# Interface edits in a minibinder against Helicobacter ribosomal RNA large subunit methyltransferase H

The starting design was a 94-residue minibinder that laid its first and third helices against ribosomal RNA large subunit methyltransferase H from Helicobacter. All structures and effects described here were computed, and none rests on a binding measurement.

Target sequence: MIINLYSIGKNDLFADFYSKIIQQCRAFGTTLKLLDIFTPQIAKAQQQSYQQAQKSYTQAFAKFLSPHSYALHPDGKTLDSLQFAQILQDQSEVSFFIGGAYGFEKDFLEQTRSVSLSPLTLSHQIAKVVLCEQIYRGLSINAAHPYHK

Starting design: DFLLDLLIELYAKFRRLAREQRERRRRGESSATEEDLEQNEEDIAFVGRWVERLEAERAALAAEGKSNLGPESRVFLYLALARAVIGIDRIRSN

The two are predicted to dock like this:
Amino acid sequence: MIINLYSIGKNDLFADFYSKIIQQCRAFGTTLKLLDIFTPQIAKAQQQSYQQAQKSYTQAFAKFLSPHSYALHPDGKTLDSLQFAQILQDQSEVSFFIGGAYGFEKDFLEQTRSVSLSPLTLSHQIAKVVLCEQIYRGLSINAAHPYHK
Amino acid sequence: DFLLDLLIELYAKFRRLAREQRERRRRGESSATEEDLEQNEEDIAFVGRWVERLEAERAALAAEGKSNLGPESRVFLYLALARAVIGIDRIRSN
Repeated sequence: MIINLYSIGKNDLFADFYSKIIQQCRAFGTTLKLLDIFTPQIAKAQQQSYQQAQKSYTQAFAKFLSPHSYALHPDGKTLDSLQFAQILQDQSEVSFFIGGAYGFEKDFLEQTRSVSLSPLTLSHQIAKVVLCEQIYRGLSINAAHPYHK
Repeated sequence: DFLLDLLIELYAKFRRLAREQRERRRRGESSATEEDLEQNEEDIAFVGRWVERLEAERAALAAEGKSNLGPESRVFLYLALARAVIGIDRIRSN
């Protein structure tokens, strides 16, 4: 399957970690694609206002929206590892979205399914790292139970 | 499992960077304040305590034929990761 992770931000300290996860996902027949988006429009909007920042994230993500789109949001549905693994079942492509520092517009959240990885509010960098591990864990769970397919 | 290994790597990096900053300050080659150095020590102690506890838990689980940290332990893993990242970024900004 294909799993897309779209994130507002620049490259970070965890390039080697992401490379390891990407390689491990291939062992499950899965292509994990990471795309970090930080445009001059986003940078300007973040200096102007809270609402302009959120709108710039929506604009940056709009062309990537699909029927199987999940937004990471602190108030989203908290999933255990089995429930998260179910998102990765019987799908050819799934997309995850991590907003910038100011979070998401209501209109964007309405076009996705909101999920939460932790009761804690995580920074976008830590949320990205945690999401990558949860993807690997979900793929591992699904591979360990093949006869449920 | 990948996250605990990442935390261990970040902990080692954080300690190295903090030690280098302290040495530069001793030679008059850094603008880091005493408060900056104290904050580094507090953050390193926090991260180090959780590395020790989480490694002990992983070892105990492995002895029982188990591999997954408990959900409560994962919360502290995330907090330790966040603290380590913030500490490293603070040193690099100085």

On binder helix 1, F2, L3, L6 and L10 covered a largely hydrophobic patch that included target F14, F17, I21, V129 and Y136, while E9 formed a salt bridge with target K20. On helix 3, V75 and L79 met target L120, Y78 met target S118 and V130, and V85 met target F14. Binder R74 paired with target E133, and loop residue N68 reached target R137.

## 1. Y78S + R92M

Binder Y78 lay against target S118 and V130, while R92 only grazed target L13. The edited design came out behind the start in the prediction. It had no reliable pose, possibly because serine left the ring's space unfilled, although the two edits were not separated.

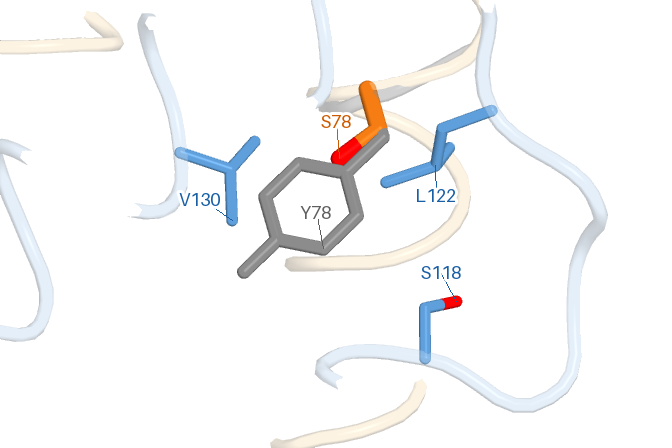
Y78S overlaid on the earlier design's pose, with the old side chain gray, the new one orange, and target S118, L122 and V130 blue. In every panel, a dashed line is a polar contact in that particular model; the text counts only contacts that most of the models share.

## 2. D1Y + A82W

Binder D1 brushed target E133 and R137, and A82 on helix 3 just reached target I126. Together the edits were predicted to impair binding. No binding arrangement could be assigned with confidence; tryptophan may have needed more room than position 82 offered.

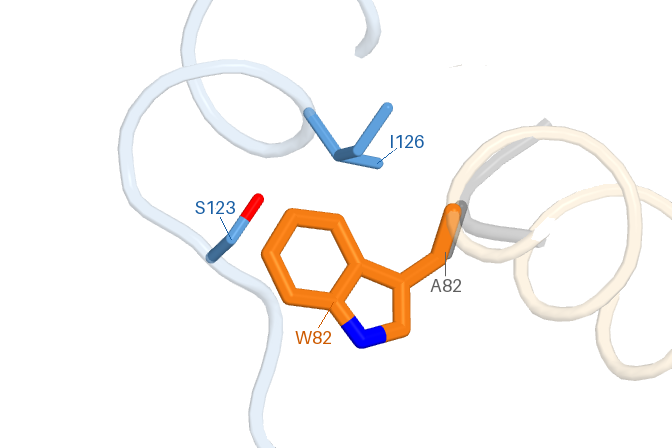
A82W beside target S123 and I126.

## 3. F2V + L6Y + V85Y

Binder F2 contacted target F17, I21, Q24 and Y136; L6 rested on target F14 and F17, and V85 on F14. The prediction put this design behind the start. Its placement was uncertain, perhaps because shrinking one side chain and enlarging two others spoiled the fit to the aromatic patch.

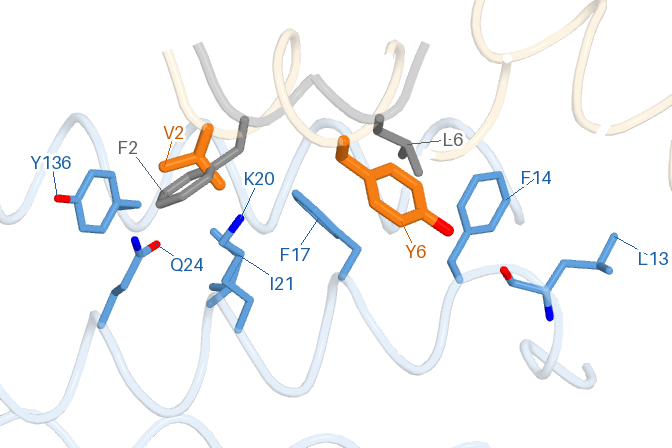
F2V and L6Y among target F14, F17, I21, Q24 and Y136.

## 4. D1V + R92H

Both positions lay near the binder's ends, D1 making slight contact with target E133 and R137, and R92 with target L13. Predicted binding was essentially unchanged, and the start was retained. V1 still grazed target E133, H92 had no lasting contact, and V85 gained packing against target I126. Neither original side chain appeared essential in this background.

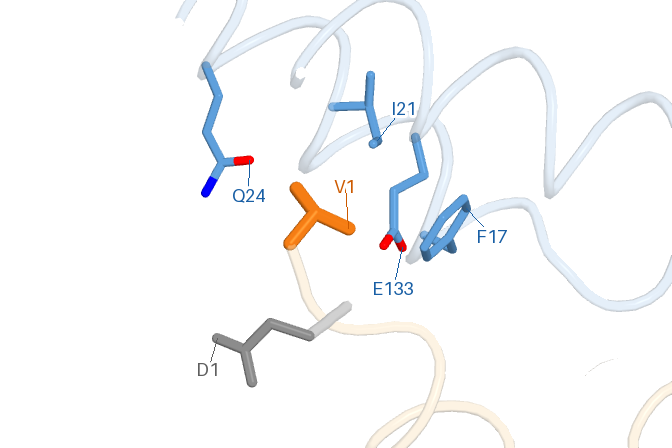
D1V near target F17, I21, Q24 and E133, with the old binder overlaid on the new pose.

## 5. D1Y + L81F + D89W

Aromatic residues replaced three side chains with marginal contacts: D1 by target E133 and R137, L81 by target I126, and D89 by target L13. The combination was predicted to impair binding. Crowding was a plausible cause, but without a dependable pose it could not be located.

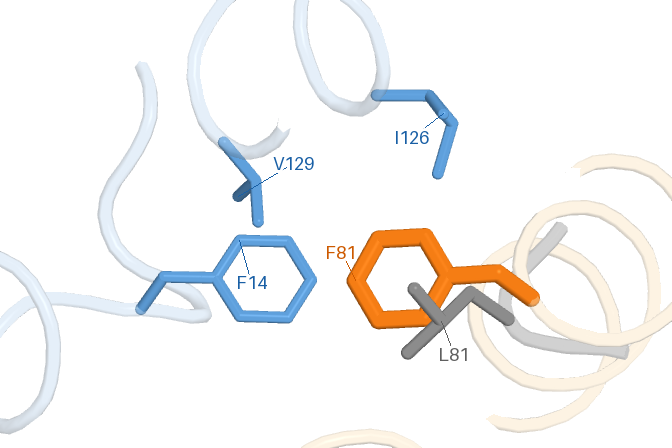
L81F with target F14, I126 and V129.

## 6. D89T

Binder D89, late in helix 3, only skimmed target L13. The design came out level with the start in the prediction and was not carried forward. T89 held no steady contact, while V85 picked up target I126. The aspartate probably contributed little in this setting.

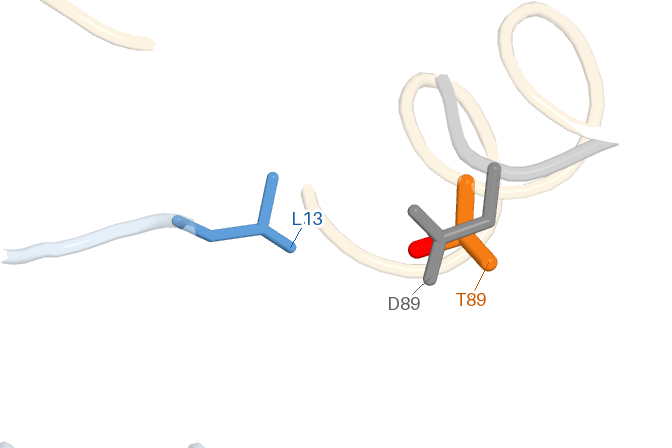
D89T next to target L13.

## 7. L6P + L79V + R92K

Binder L6 sat on target F14 and F17, L79 met target L120, and R92 brushed target L13. This design fell behind the start in the prediction. No convincing pose emerged. Proline was the likeliest cause, since it lacks the backbone amide hydrogen that helix 1 would need.

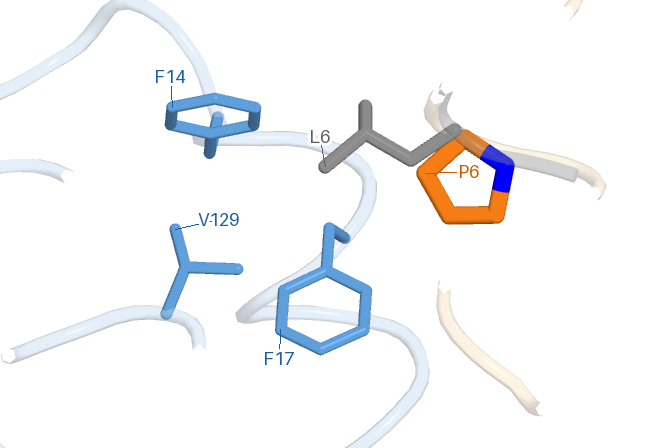
L6P facing target F14, F17 and V129.

## 8. L3H + R74F + Y78L

Binder L3 nestled among target F17, V129, V130 and E133, R74 formed a salt bridge with that glutamate, and Y78 covered target S118 and V130. Replacing all three was predicted to impair binding. The pose was unresolved, but placing polar histidine in a mostly hydrophobic site and removing a salt bridge could both have been costly.

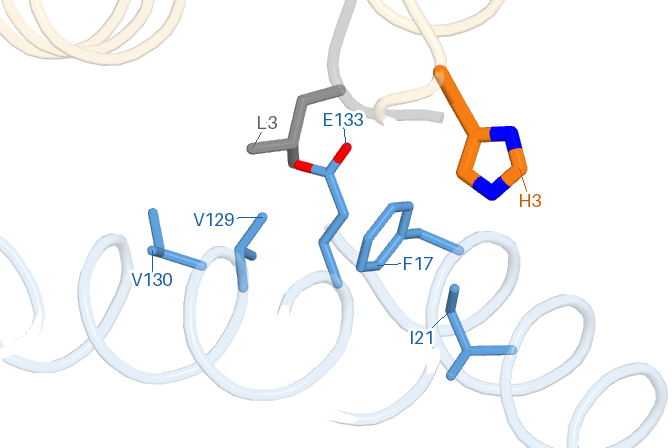
L3H overlaid on the earlier design's pose, among target F17, I21, V129, V130 and E133.

## 9. L6E + Y78L + I88M

Binder L6 touched target F14 and F17, Y78 touched target S118 and V130, and I88 had no consistent partner. In the prediction, the design came out behind the start. It could not be placed reliably. Burying a glutamate against two phenylalanines was one likely penalty.

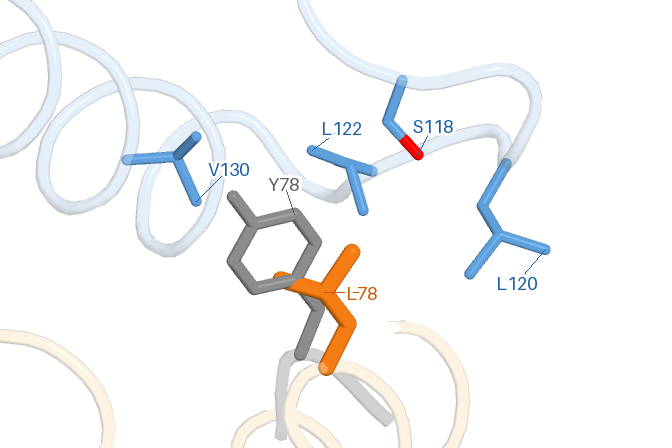
Y78L with target S118, L120, L122 and V130.

## 10. N68Y

From the loop before helix 3, binder N68 hydrogen-bonded to target R137. This single edit was predicted to improve binding, and the design became the running best. Y68 packed against the same arginine. A ring can lie along arginine's long chain and flat guanidinium group, which may have been worth more than a hydrogen bond competing with water.

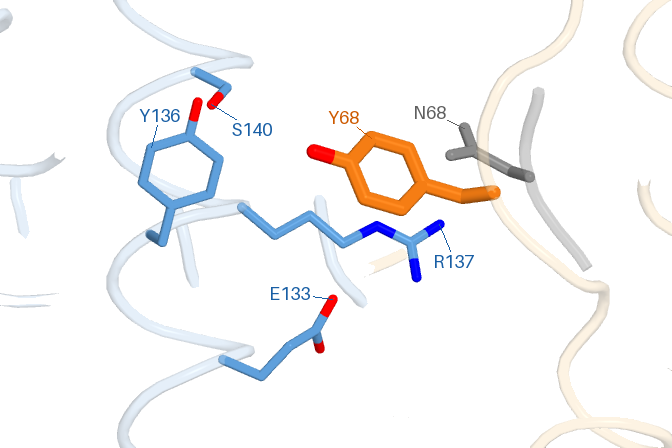
N68Y beside target E133, Y136, R137 and S140.

## 11. F2M

Binder F2, at the head of helix 1, leaned on target F17, I21, Q24 and Y136. Methionine came out ahead in the prediction, so F2M joined N68Y in the running best. M2 kept target F17, I21 and Y136 and exchanged Q24 for K20. Its flexible, nonpolar chain probably followed this surface better than a rigid ring.

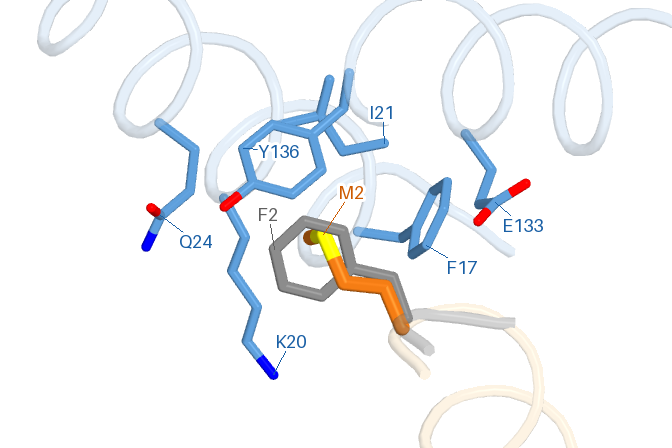
F2M among target F17, K20, I21, Q24 and Y136.

## 12. L6V + R74Q + L79M

Binder L6 contacted target F14 and F17, and L79 contacted target L120. R74 paired with target E133 but also lay near the like charge of R137. The edits left predicted binding about the same and were not kept. V6 retained both phenylalanines, Q74 grazed target Q134 and R137, and M79 only brushed target L120. Relief of repulsion may have offset the lost salt bridge.

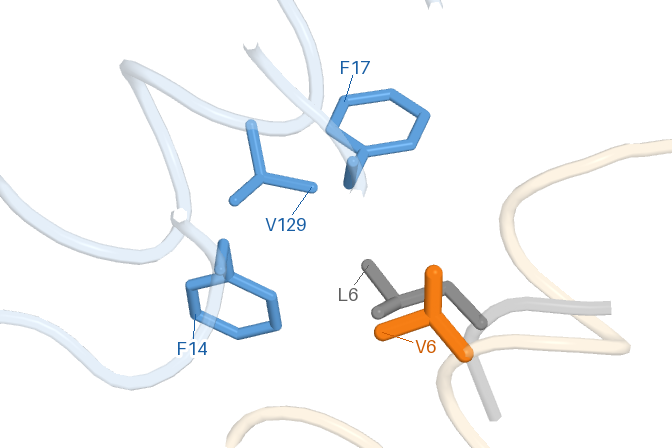
L6V against target F14, F17 and V129.

## 13. L6Y + L81K + V85R

In the running best, L6 met target F14 and F17, L81 just reached target I126, and V85 lay on target L13 and F14. The design came out far behind in the prediction. It had no trustworthy pose. Two new positive charges beside hydrophobic surface, a bulky ring at position 6, or both could have been responsible.

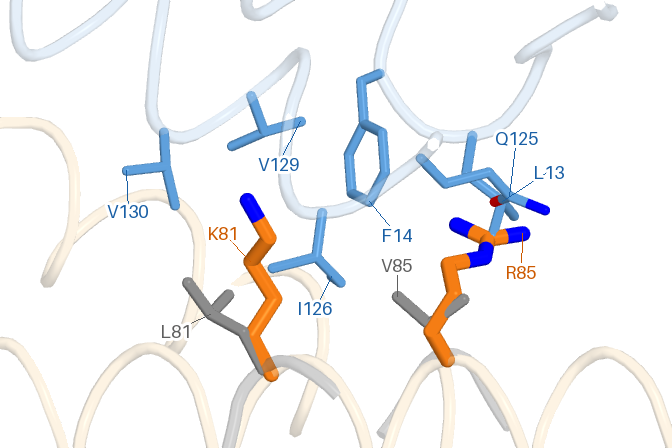
V85R and L81K overlaid on the earlier design's pose, near target L13, F14, Q125 and I126.

## 14. Y78I + V85Q

On binder helix 3, Y78 rested against target S118 and V130, and V85 against target L13 and F14. The pair was predicted to improve binding and entered the running best. I78 contacted target L120, L122 and V130, and Q85 contacted target F14 and I126, although binder L3 lost target V129 and V130. Isoleucine may have suited the aliphatic cluster, with glutamine adding reach without charge, but neither edit was tested alone.

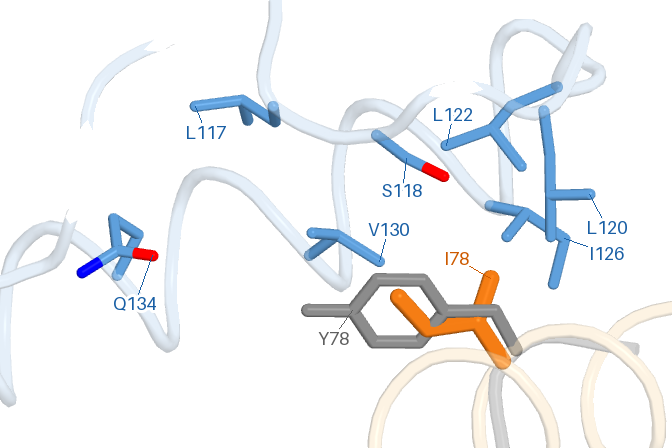
Y78I surrounded by target S118, L120, L122, I126 and V130.

## 15. L6F

Binder L6 was still seated on target F14 and F17. This edit alone was predicted to impair binding severely. F6 kept both contacts and added target V129, but binder M2 lost target F17 and binder V75 lost target L120. The larger ring apparently gained its contact by disturbing the fit of both helices.

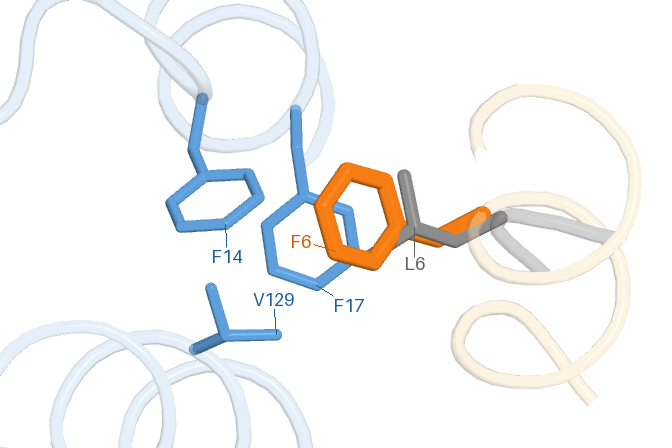
L6F with target F14, F17 and V129.

## 16. D1K

In the running best, D1 formed a salt bridge with target R137 while lying close to acidic target E133. Reversing its charge left the design far behind in the prediction. No reliable pose remained. Since valine had been tolerated in design 4, repulsion from target R137 may have mattered more than loss of the aspartate, though the backgrounds differed.

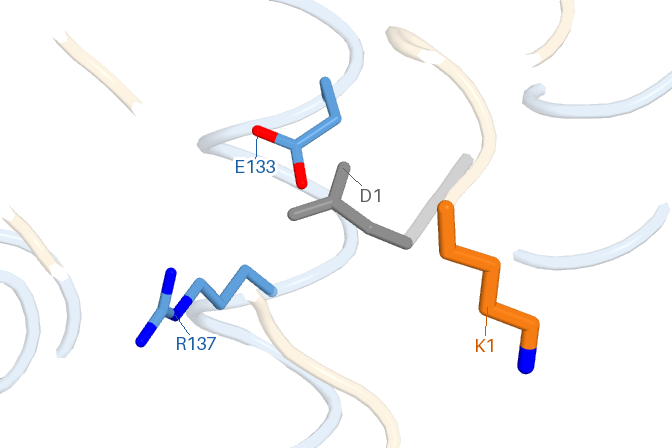
D1K near target E133 and R137.

## 17. R49E + L79E + A82G

Binder R49 on helix 2 had no persistent target contact, L79 lay against target L120, and A82 grazed target I126. The design came out ahead in the prediction, and all three edits were kept. E49 likewise had no steady partner, while E79 and G82 only skimmed target L120 and I126, respectively. Elsewhere, target Q125 gained packing from binder Q85 and a hydrogen bond from binder D89. Glycine may have let helix 3 settle closer, but contacts at the edited positions did not explain the gain.

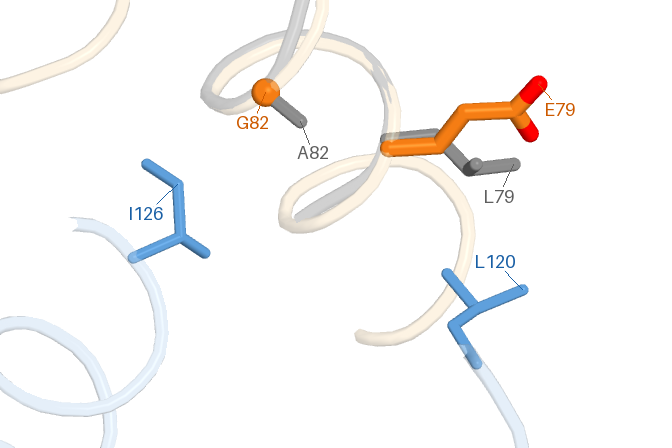
L79E and A82G beside target L120 and I126.

## The best design and what the predictions favored

Design 17 was the best overall, carrying F2M + R49E + N68Y + Y78I + L79E + A82G + V85Q. It came out far ahead of the start in the prediction, with a confidently modelled interface.

Final design: DMLLDLLIELYAKFRRLAREQRERRRRGESSATEEDLEQNEEDIAFVGEWVERLEAERAALAAEGKSYLGPESRVFLIEALGRAQIGIDRIRSN

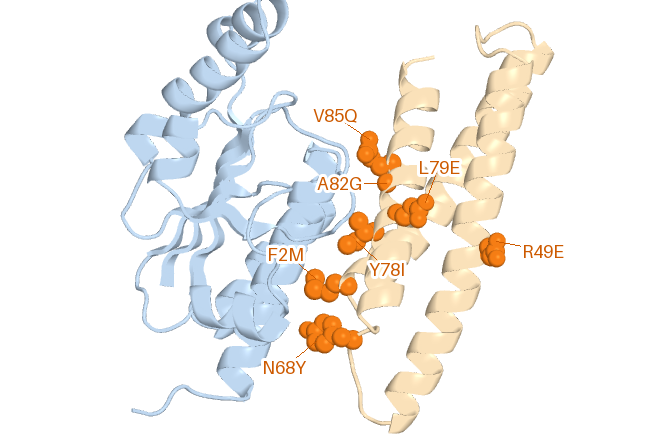
The final complex, with the target pale blue, the binder pale orange, and side chains that differ from the start as orange spheres.

On binder helix 1, the predictions favored nonpolar, nonaromatic side chains against target F14, F17, I21 and Y136: methionine at position 2 and leucine at 6, supported by L10. Valine at 6 was tolerated in combination. In the binder loop, they favored tyrosine at 68 against target R137, with D1 and R74 forming salt bridges to target R137 and E133, respectively, though both could be replaced in combinations with little predicted change.

On helix 3, the favored arrangement placed V75 on target P119 and L120, and I78 on target V130. Neutral Q85 lay against target F14, Q125 and I126 and hydrogen-bonded to S123, while binder I88 met target L13 and D89 bonded to target Q125. Support for I78, G82 and Q85 came only from combined edits.

The predictions argued most directly against phenylalanine at binder position 6 and lysine at 1. Designs with tyrosine, proline or glutamate at 6, serine or leucine at 78, phenylalanine or lysine at 81, tryptophan at 82, or tyrosine or arginine at 85 also fell behind, always alongside other edits. Overall, the predictions favored a close fit of moderately sized side chains on this target's hydrophobic surface over added bulk or buried charge.